# Editing a minibinder against a DUF192 domain-containing protein

The target is a DUF192 domain-containing protein from unclassified Candidatus Aminicenantes.

Target sequence: MKKGIILIPLFLTLFCAGQSAKDRFIKVYFSDGFSATAELAVSDEERAQGLMFRDKLNEDQAMLFLFEVEEVHSFWMKNMRFAIDILWLDSQKRIVHLESRVPPCAKDPCPTYVPASPAAFVLEVQAGFAEKHGLRLYDRIDFVLPKISGFRSP

Starting binder: QVLFFFLLLHGGRKNMTPEVYAKPVRIFSRMLEKAVRNGDRELARYALEMFEELYRAYREYLASQ

Backbone model:
């Protein structure tokens, strides 16, 4: 009887595949040739959590928020531990709104940051990044999204 | 990060109906589940604080009826 041994290997293979699919990272390229590794925030709870409680964000690290609807997406800095730059991008990946050196907020009430234009993506980067890299409104940010189960880009 | 407190921060909405609470409840339920599963105490505490805020807002709505 060979029943129990075969099931154990199958469970391990399935478990490993499921774990690797949750944390998604892509390269993002800026107009000056710099690149950053962006963590993707896709689900509602991932986007709500964002970078909360993280200790730092290095210059080559980012978070890219993905939205299925191009609309006004308000952001805040609740439970952030460091300042950041926030870049709102339209569906053509152009910067449509920029907030520089946005301070962390440890205690309510926290300010809200409302972009002037609808966005399909938001990119969070190190504070001062936009100034250092010469980013301006309507600069295109280059990246290729992977196929994401249950997500449709606008 | 995305502002999920759109009633408290988007709005001058003084009357929060049960339909308006449904999405935040789902978000924080999933967040709490993940936090507990991963042993992430700070995220779990945050999710629980958000449930307290939602409940207080709902009680104020009921009291205003």

All structures and outcomes described here were predicted by computation, and none was measured.

## Round 1: asparagine in place of the binder's Val2

This edit was predicted to bind better, and the variant became the parent sequence. In the binder's N-terminal loop, Val2 had made a backbone hydrogen bond with target Arg47 and rested against Arg47, Phe65, Phe67 and Phe75. Asparagine gave up Phe65, kept the rest, and added a hydrogen bond to the backbone of target Ser74. Its small amide probably supplied a polar anchor that valine could not.

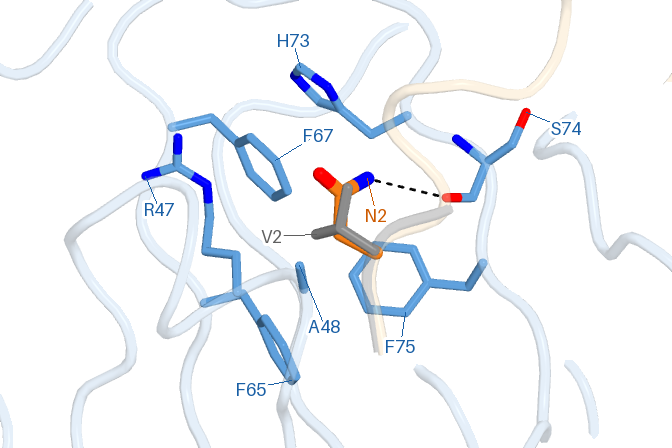
Asparagine in place of Val2 near target Arg47, Phe67, Ser74 and Phe75, with the old side chain gray, the new one orange and target residues blue. Only one of the repeated predictions is pictured each time, with dashes for its possible hydrogen bonds; the text follows the consensus of the predictions, so the two can differ.

## Round 2: tyrosine in place of the binder's Lys34

The modelled interaction got weaker, so lysine stayed. From the first helix, Lys34 had hydrogen-bonded to target Gln49, whereas tyrosine only grazed it. Removing the positive charge near target Lys22 apparently did not make up for that bond.

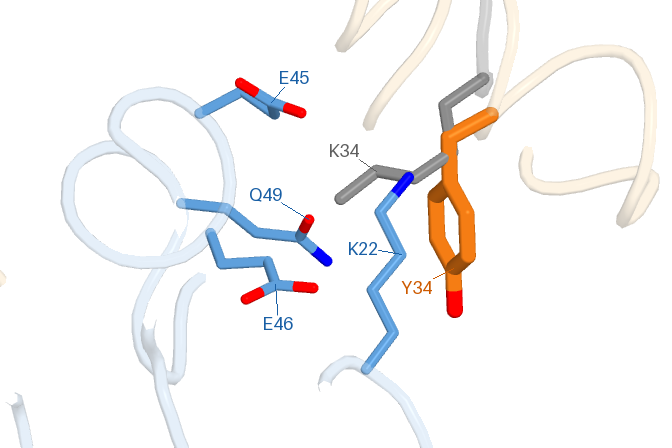
Tyrosine in place of Lys34, with target Lys22, Glu45, Glu46 and Gln49.

## Round 3: arginine in place of Gln1, glycine in place of Arg13, phenylalanine in place of Tyr46, glutamate in place of Met50

Together, these binder edits ranked far lower and were discarded. Arg1 kept glutamine's hydrogen bonds but traded contact with target Ala48 for Met80, while the binder's Phe4 and Phe5 lost their hold on the target. Phe46 packed as tyrosine had, position 13 remained out of contact, and Glu50 gained a salt bridge with target Lys78. A bulky charge at position 1 may have unsettled the loop, though that edit was not isolated.

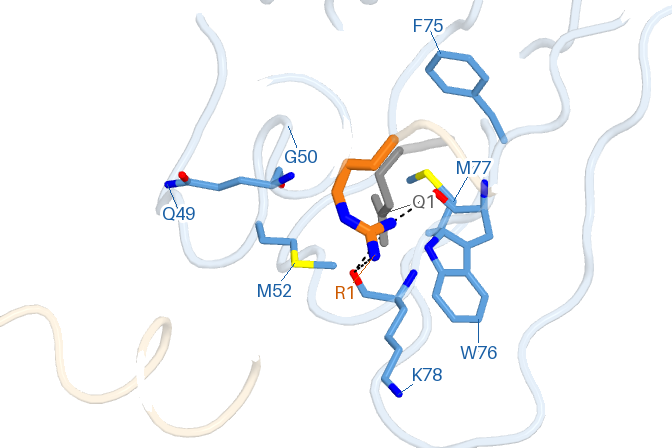
Arginine in place of Gln1, with target Gln49, Met52, Trp76 and Lys78.

## Round 4: glutamate in place of Asn2, valine in place of Leu3, phenylalanine in place of Arg30, tryptophan in place of Tyr46

By the model, this binder was less likely to bind, and the parent sequence stood. Glu2 formed a salt bridge with target Arg47 but lacked the hydrogen bond to Ser74. Val3 preserved leucine's contacts, and Phe30 and Trp46 extended to target Glu46 and Asn79, respectively. Meanwhile, the binder's Lys34 lost its bond to target Gln49. The lost hydrogen bonds may have outweighed the added contacts.

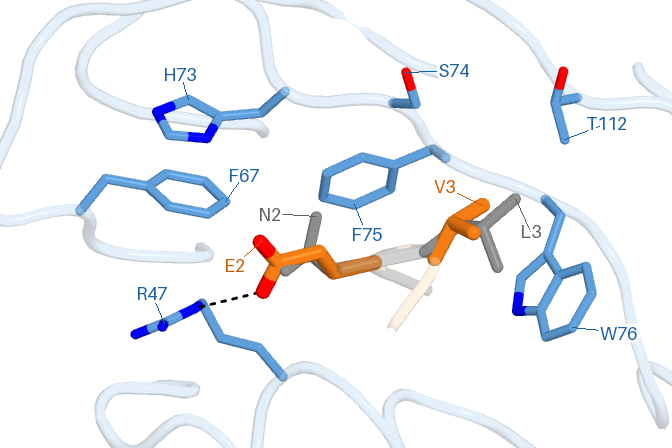
Glutamate in place of Asn2 and valine in place of Leu3, with target Arg47, Ser74, Phe75 and Trp76.

## Round 5: aspartate in place of the binder's Asn2

This edit was expected to reduce affinity and was not kept. Aspartate only brushed target Arg47, losing asparagine's hydrogen bonds and its packing against Phe67 and Phe75. The two side chains are similar in shape, but a carboxylate cannot donate a hydrogen bond and is costly to bury beside aromatic rings, which plausibly explains the difference.

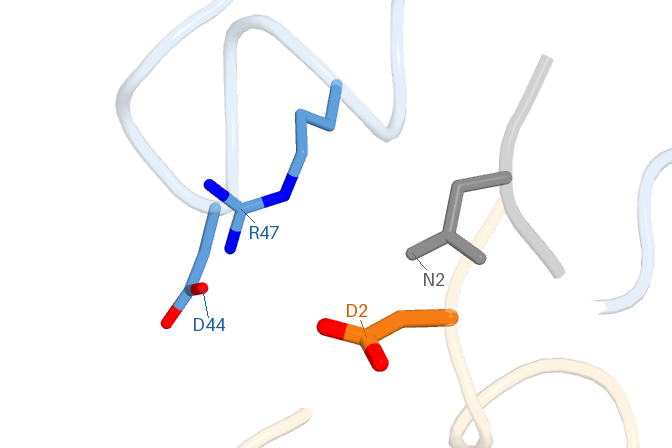
Aspartate in place of Asn2 near target Asp44 and Arg47, with the old binder overlaid on the new pose.

## Round 6: proline in place of Phe4, aspartate in place of Leu8, isoleucine in place of Met31, phenylalanine in place of Tyr46

The modelled interaction got stronger, and all four binder edits entered the parent sequence. In the loop, position 4 moved from target Ala48 to Trp76, which the binder's Leu7 now also touched. Asp8 hydrogen-bonded to target Ser74, where leucine had made no lasting contact.

On the first helix, position 31 shifted from target Ala48 and Gln49 to Glu45, and the binder's Lys23 and Arg30 formed salt bridges with target Asp44 and Glu45, respectively. On the second, Phe46 still lay against target Met52, Phe53 and Lys78. A stiffer loop and better charge pairing may have helped, but no single edit can take the credit.

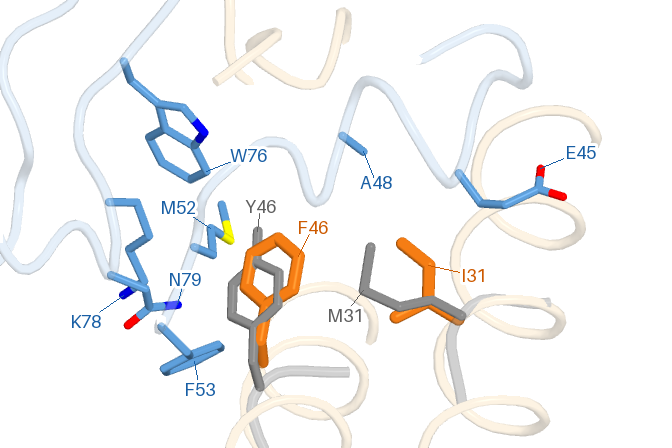
Phenylalanine in place of Tyr46 and isoleucine in place of Met31, with target Glu45, Ala48, Met52, Phe53 and Lys78.

## Round 7: tyrosine in place of Asn2, aspartate in place of Leu7, glutamate in place of Val20, glutamate in place of Tyr55

This binder was predicted to bind worse and was set aside. Tyr2 reached target His73 but lost the bond to the Ser74 backbone. Asp7 hydrogen-bonded to Ser74 instead of packing against Trp76, and the binder's Pro4 also left Trp76. Positions 20 and 55 stayed off the interface, but the salt bridge from binder Lys23 to target Asp44 disappeared. Uncovering the tryptophan's broad ring may have contributed.

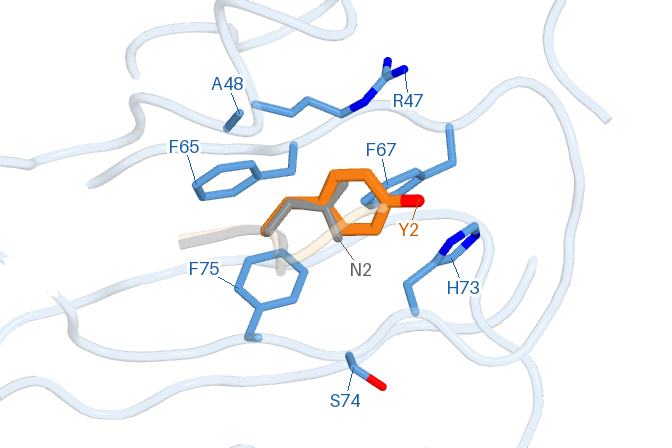
Tyrosine in place of Asn2, with target Arg47, Phe67, His73, Ser74 and Phe75.

## Round 8: proline in place of Phe5, asparagine in place of His10, lysine in place of Ala22, isoleucine in place of Leu48

These binder edits ranked about level with the parent sequence, which was retained. His10 had only skimmed target Thr112 and Val114, and asparagine made no lasting contact. The other positions had none before or after, so there was probably little to gain or lose.

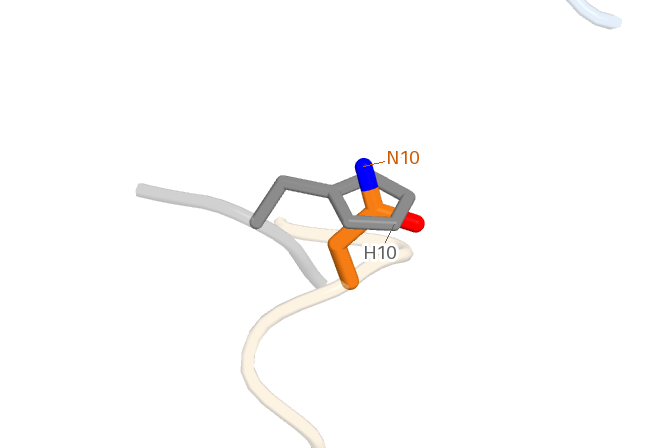
Asparagine in place of His10, with the old binder overlaid on the new pose and no target residue near enough to draw.

## Round 9: serine in place of Gln1, phenylalanine in place of Asn2, tyrosine in place of Ile27, tyrosine in place of Glu49

The model found this binder far less likely to bind, and it was dropped. It could not be placed reliably, so only the old contacts are informative. Gln1 had nestled against target residues Gln49 to Met52 and Met80, hydrogen-bonding to Leu51, Trp76 and Glu124. Beside it, Asn2 had held target Arg47 and Ser74. Ile27 had rested on target Asp44 and Glu45, and Glu49 had paired with target Lys78. Changing so many anchors at once was probably too disruptive.

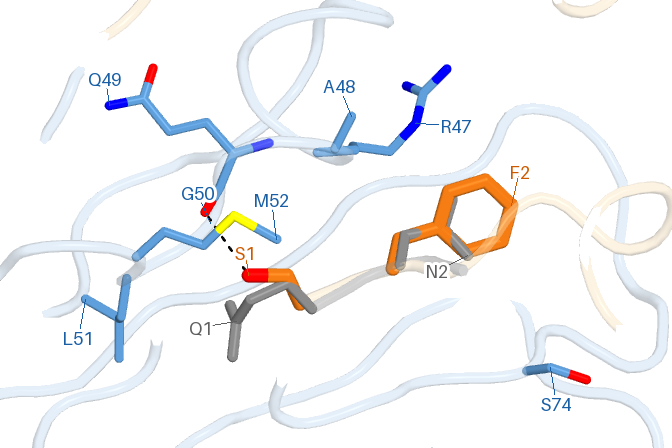
Serine in place of Gln1 and phenylalanine in place of Asn2, with target Arg47, Gln49, Leu51, Met52 and Ser74.

## Round 10: glutamate in place of the binder's Arg56

Predicted binding was essentially unchanged, and arginine stayed. Neither side chain engaged the target from this spot on the second helix, which likely explains why even a charge reversal was tolerated.

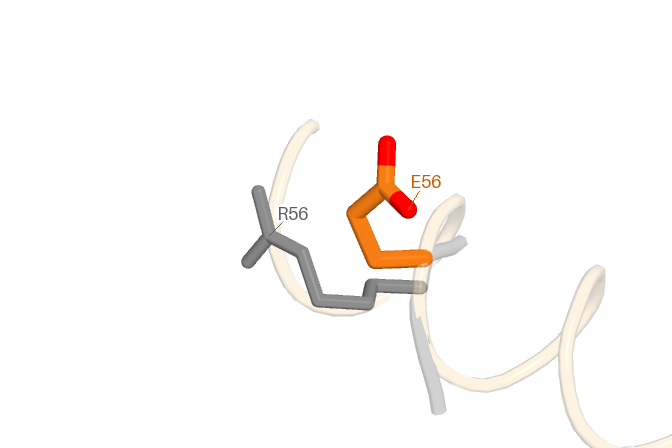
Glutamate in place of Arg56, with no target residue close enough to show.

## Round 11: tyrosine in place of Gln1, serine in place of Leu3, histidine in place of Lys34, tryptophan in place of Glu49

The modelled interaction became much weaker, and these binder edits were rejected. The pose shifted, with Tyr1 occupying the site by target Arg47, Phe67 and Phe75, and the binder's Asn2 moving along to Ser74 and Trp76. Ser3 lost leucine's backbone bond to target Ser74 and its packing on Ser74, Phe75, Trp76 and Thr112. His34 no longer reached target Gln49, and Trp49 lay against target Trp76 and Lys78 without a salt bridge. The loop seems to have slipped by a residue, perhaps because tyrosine did not fit glutamine's site.

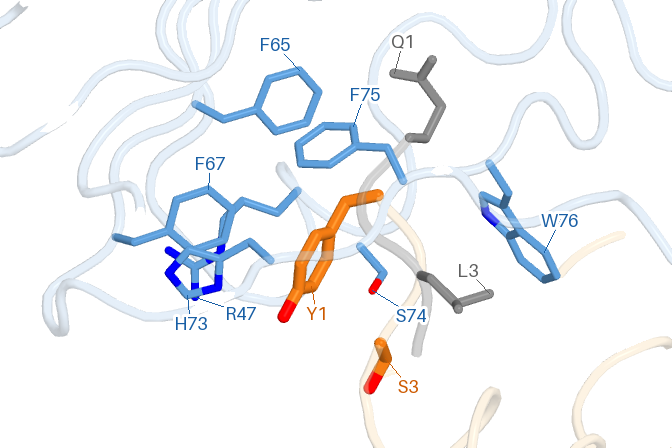
Tyrosine in place of Gln1 and serine in place of Leu3, with target Arg47, Phe67, Phe75 and Trp76.

## Round 12: alanine in place of the binder's Glu49

Alanine ranked lower, so glutamate remained. Glu49 had reached from the second helix to form a salt bridge with target Lys78, while the short, uncharged alanine made no stable contact. Because this edit came alone, it is good evidence that the charge pair contributed to the prediction.

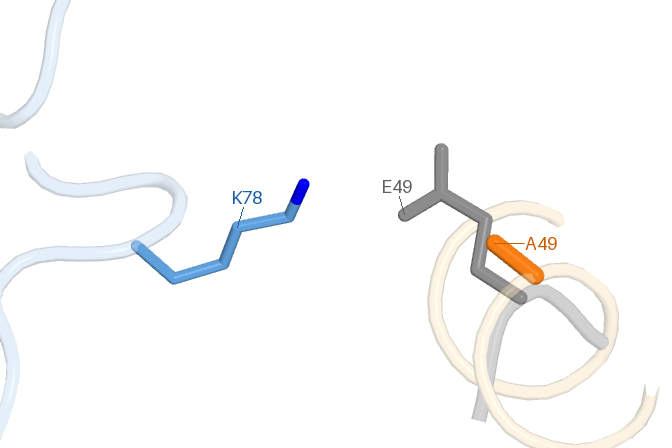
Alanine in place of Glu49, with target Lys78.

## Round 13: tryptophan in place of Asn2, isoleucine in place of Leu3, lysine in place of Arg30, isoleucine in place of Glu42

These binder edits were expected to reduce affinity and went no further. Trp2 spread onto target Asp44 and Ala48 but lost the Ser74 bond, while Ile3 matched leucine's contacts. Lys30 and Ile42 still touched target Glu45 and Phe53, but the salt bridges to Glu45 and Arg81 were gone, as was the one from binder Glu49 to target Lys78. Extra bulk apparently could not replace these polar links.

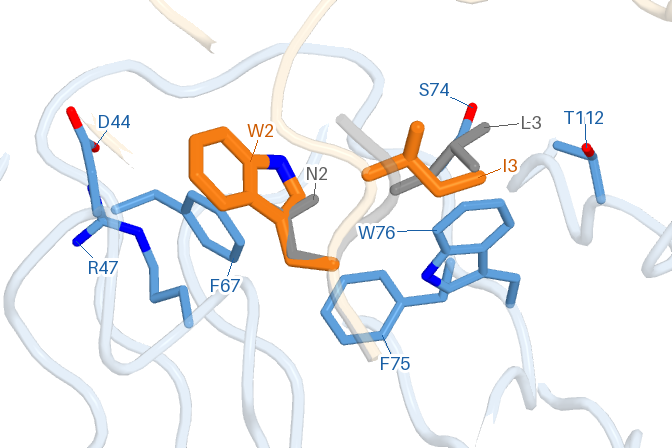
Tryptophan in place of Asn2 and isoleucine in place of Leu3, with target Asp44, Arg47, Ser74, Phe75 and Trp76.

## Round 14: threonine in place of Gln1, glycine in place of Arg30, phenylalanine in place of Leu43, aspartate in place of Met50

This binder was predicted to bind far worse, leaving the parent sequence unchanged. No trustworthy pose emerged. The edits altered the Gln1 anchor, removed the partner of target Glu45, and replaced hydrophobic side chains that had met target Gln49 (Leu43) and Trp76 (Met50). Glycine can also destabilize a helix, so several causes are plausible.

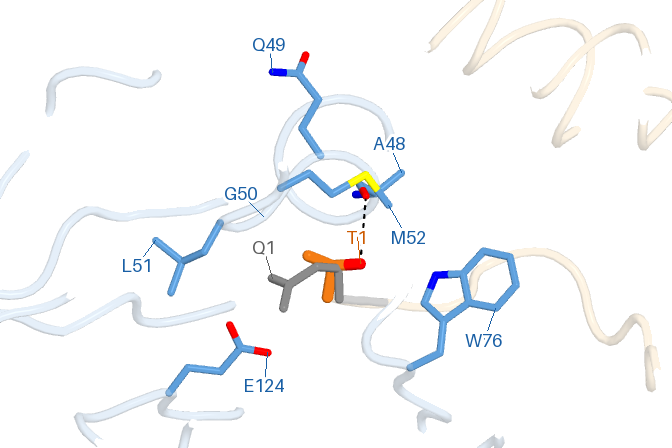
Threonine in place of Gln1, with target Gln49, Leu51, Met52, Trp76 and Glu124.

## Round 15: asparagine in place of Gln1, arginine in place of Asn2, isoleucine in place of Arg30, aspartate in place of Glu42

By the model, this binder was about as likely to bind as the parent sequence, and did not replace it. Asn1 packed less extensively than glutamine but still hydrogen-bonded to target Trp76 and Glu124. Arg2 retained asparagine's contacts, including the Ser74 bond, and added target His73. Asp42 preserved the salt bridge with target Arg81, while Ile30 touched target Glu45 without pairing with it. Conserving most of the polar chemistry may have been enough.

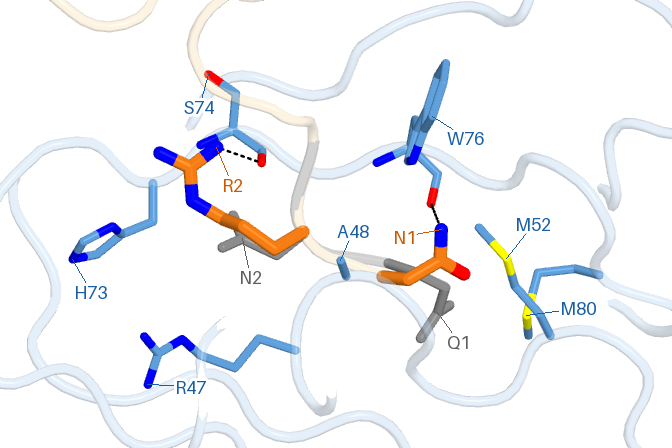
Asparagine in place of Gln1 and arginine in place of Asn2, with target Arg47, Met52, His73, Ser74 and Trp76.

## Round 16: lysine in place of the binder's Glu49

The modelled interaction weakened, and lysine was not adopted. It could not pair with target Lys78 and found no other steady partner. The binder's Leu3 and Pro4 also lost contact with target Phe75 and Trp76, respectively. As with alanine, the missing salt bridge is the simplest explanation.

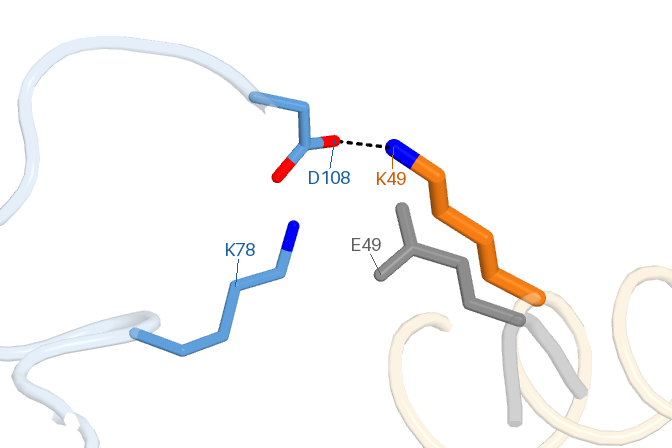
Lysine in place of Glu49, with target Lys78 and Asp108.

## Round 17: isoleucine in place of Asn2, glycine in place of Phe6, asparagine in place of His10, arginine in place of Glu53

This binder ranked lower and was not carried forward. Ile2 kept asparagine's packing but exchanged the target Ser74 bond for a backbone bond to Trp76. Positions 6 and 10 had little or no contact either way. Arg53, where glutamate had been unengaged, paired with target Asp108 but sat near the like-charged Lys78. The binder's Gln1, Leu3 and Leu7 each lost some packing, suggesting a less snugly seated loop.

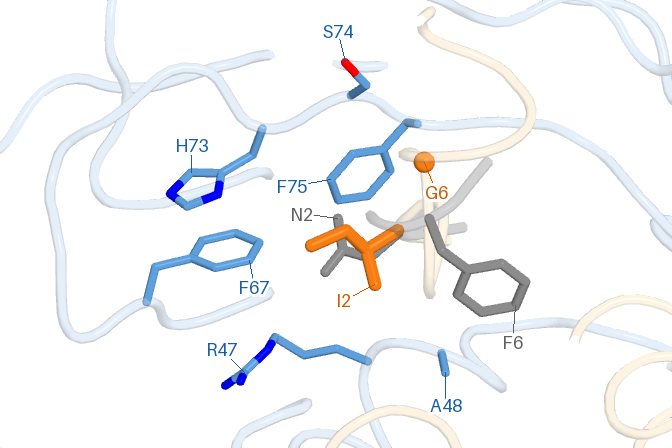
Isoleucine in place of Asn2 and glycine in place of Phe6, with target Arg47, Phe67, Ser74 and Phe75.

## Round 18: glutamate in place of Asp8, isoleucine in place of Arg30, alanine in place of Glu42, arginine in place of Phe46

These binder edits were expected to reduce affinity sharply and were discarded. The model could not settle on a pose. Asp8 had bonded to target Ser74, Arg30 and Glu42 had paired with target Glu45 and Arg81, and Phe46 had covered target Met52, Phe53 and Lys78. Ile30 had been tolerated in round 15, so suspicion falls more on the others, notably a positive charge aimed at a hydrophobic patch beside a lysine.

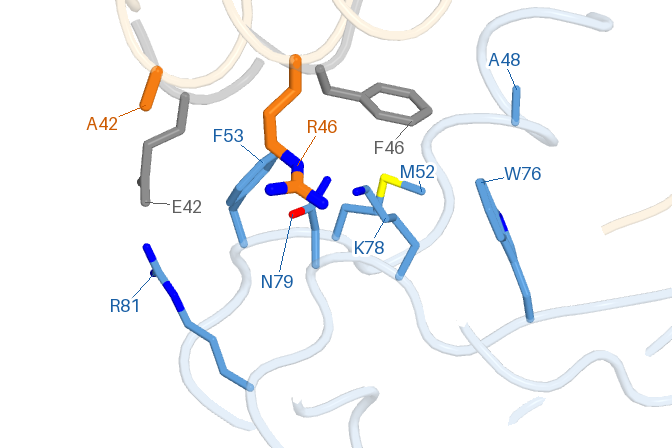
Arginine in place of Phe46 and alanine in place of Glu42, overlaid on the earlier design's pose, with target Met52, Phe53, Lys78 and Arg81.

## The resulting design

The best design came from round 6. It combined Asn2, Pro4, Asp8, Ile31 and Phe46, ranked far higher than the starting binder, and had a confidently predicted interface.

Final binder: QNLPFFLDLHGGRKNMTPEVYAKPVRIFSRILEKAVRNGDRELARFALEMFEELYRAYREYLASQ

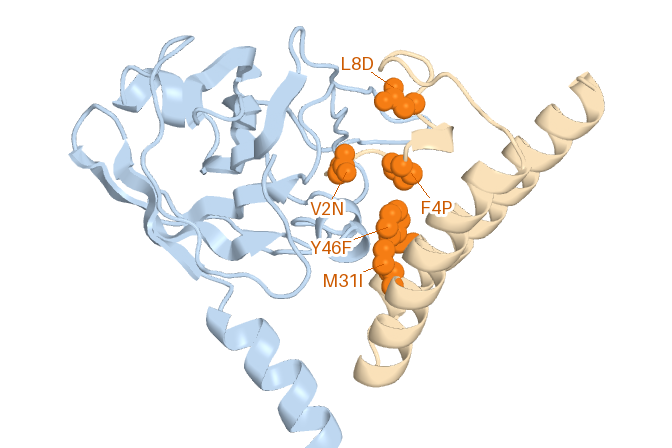
The whole final complex, with the target pale blue, the binder pale orange and side chains that differ from the start shown as orange spheres.

## What this target wants from a binder

The predictions favored an N-terminal loop laid along target Ser74 to Trp76. Binder position 1 suited an amide: glutamine, or asparagine in one combination. Every variant with another residue there ranked far lower, though all carried further edits. Position 2 favored a donor to the target's Ser74 backbone, with asparagine best supported and arginine tolerated in combination. Hydrophobic Leu3, Pro4, Leu7 and Met50 covered target Trp76, and Asp8 added a bond to Ser74.

On the helices, the predictions favored complementary polar groups, most clearly binder Glu49 opposite target Lys78 and binder Lys34 opposite target Gln49. Less direct evidence supported an acid at binder position 42 for target Arg81, an aromatic ring at position 46 for target Met52 and Phe53, and the basic Lys23 and Arg30 for target Asp44 and Glu45, although Arg30 appeared replaceable.

The clearest things to avoid, by the model, were aspartate at binder position 2, tyrosine at 34 and loss of the acid at 49. Variants that traded hydrogen bonds or salt bridges for bulk also ranked lower, while editing only positions with little or no target contact made little predicted difference.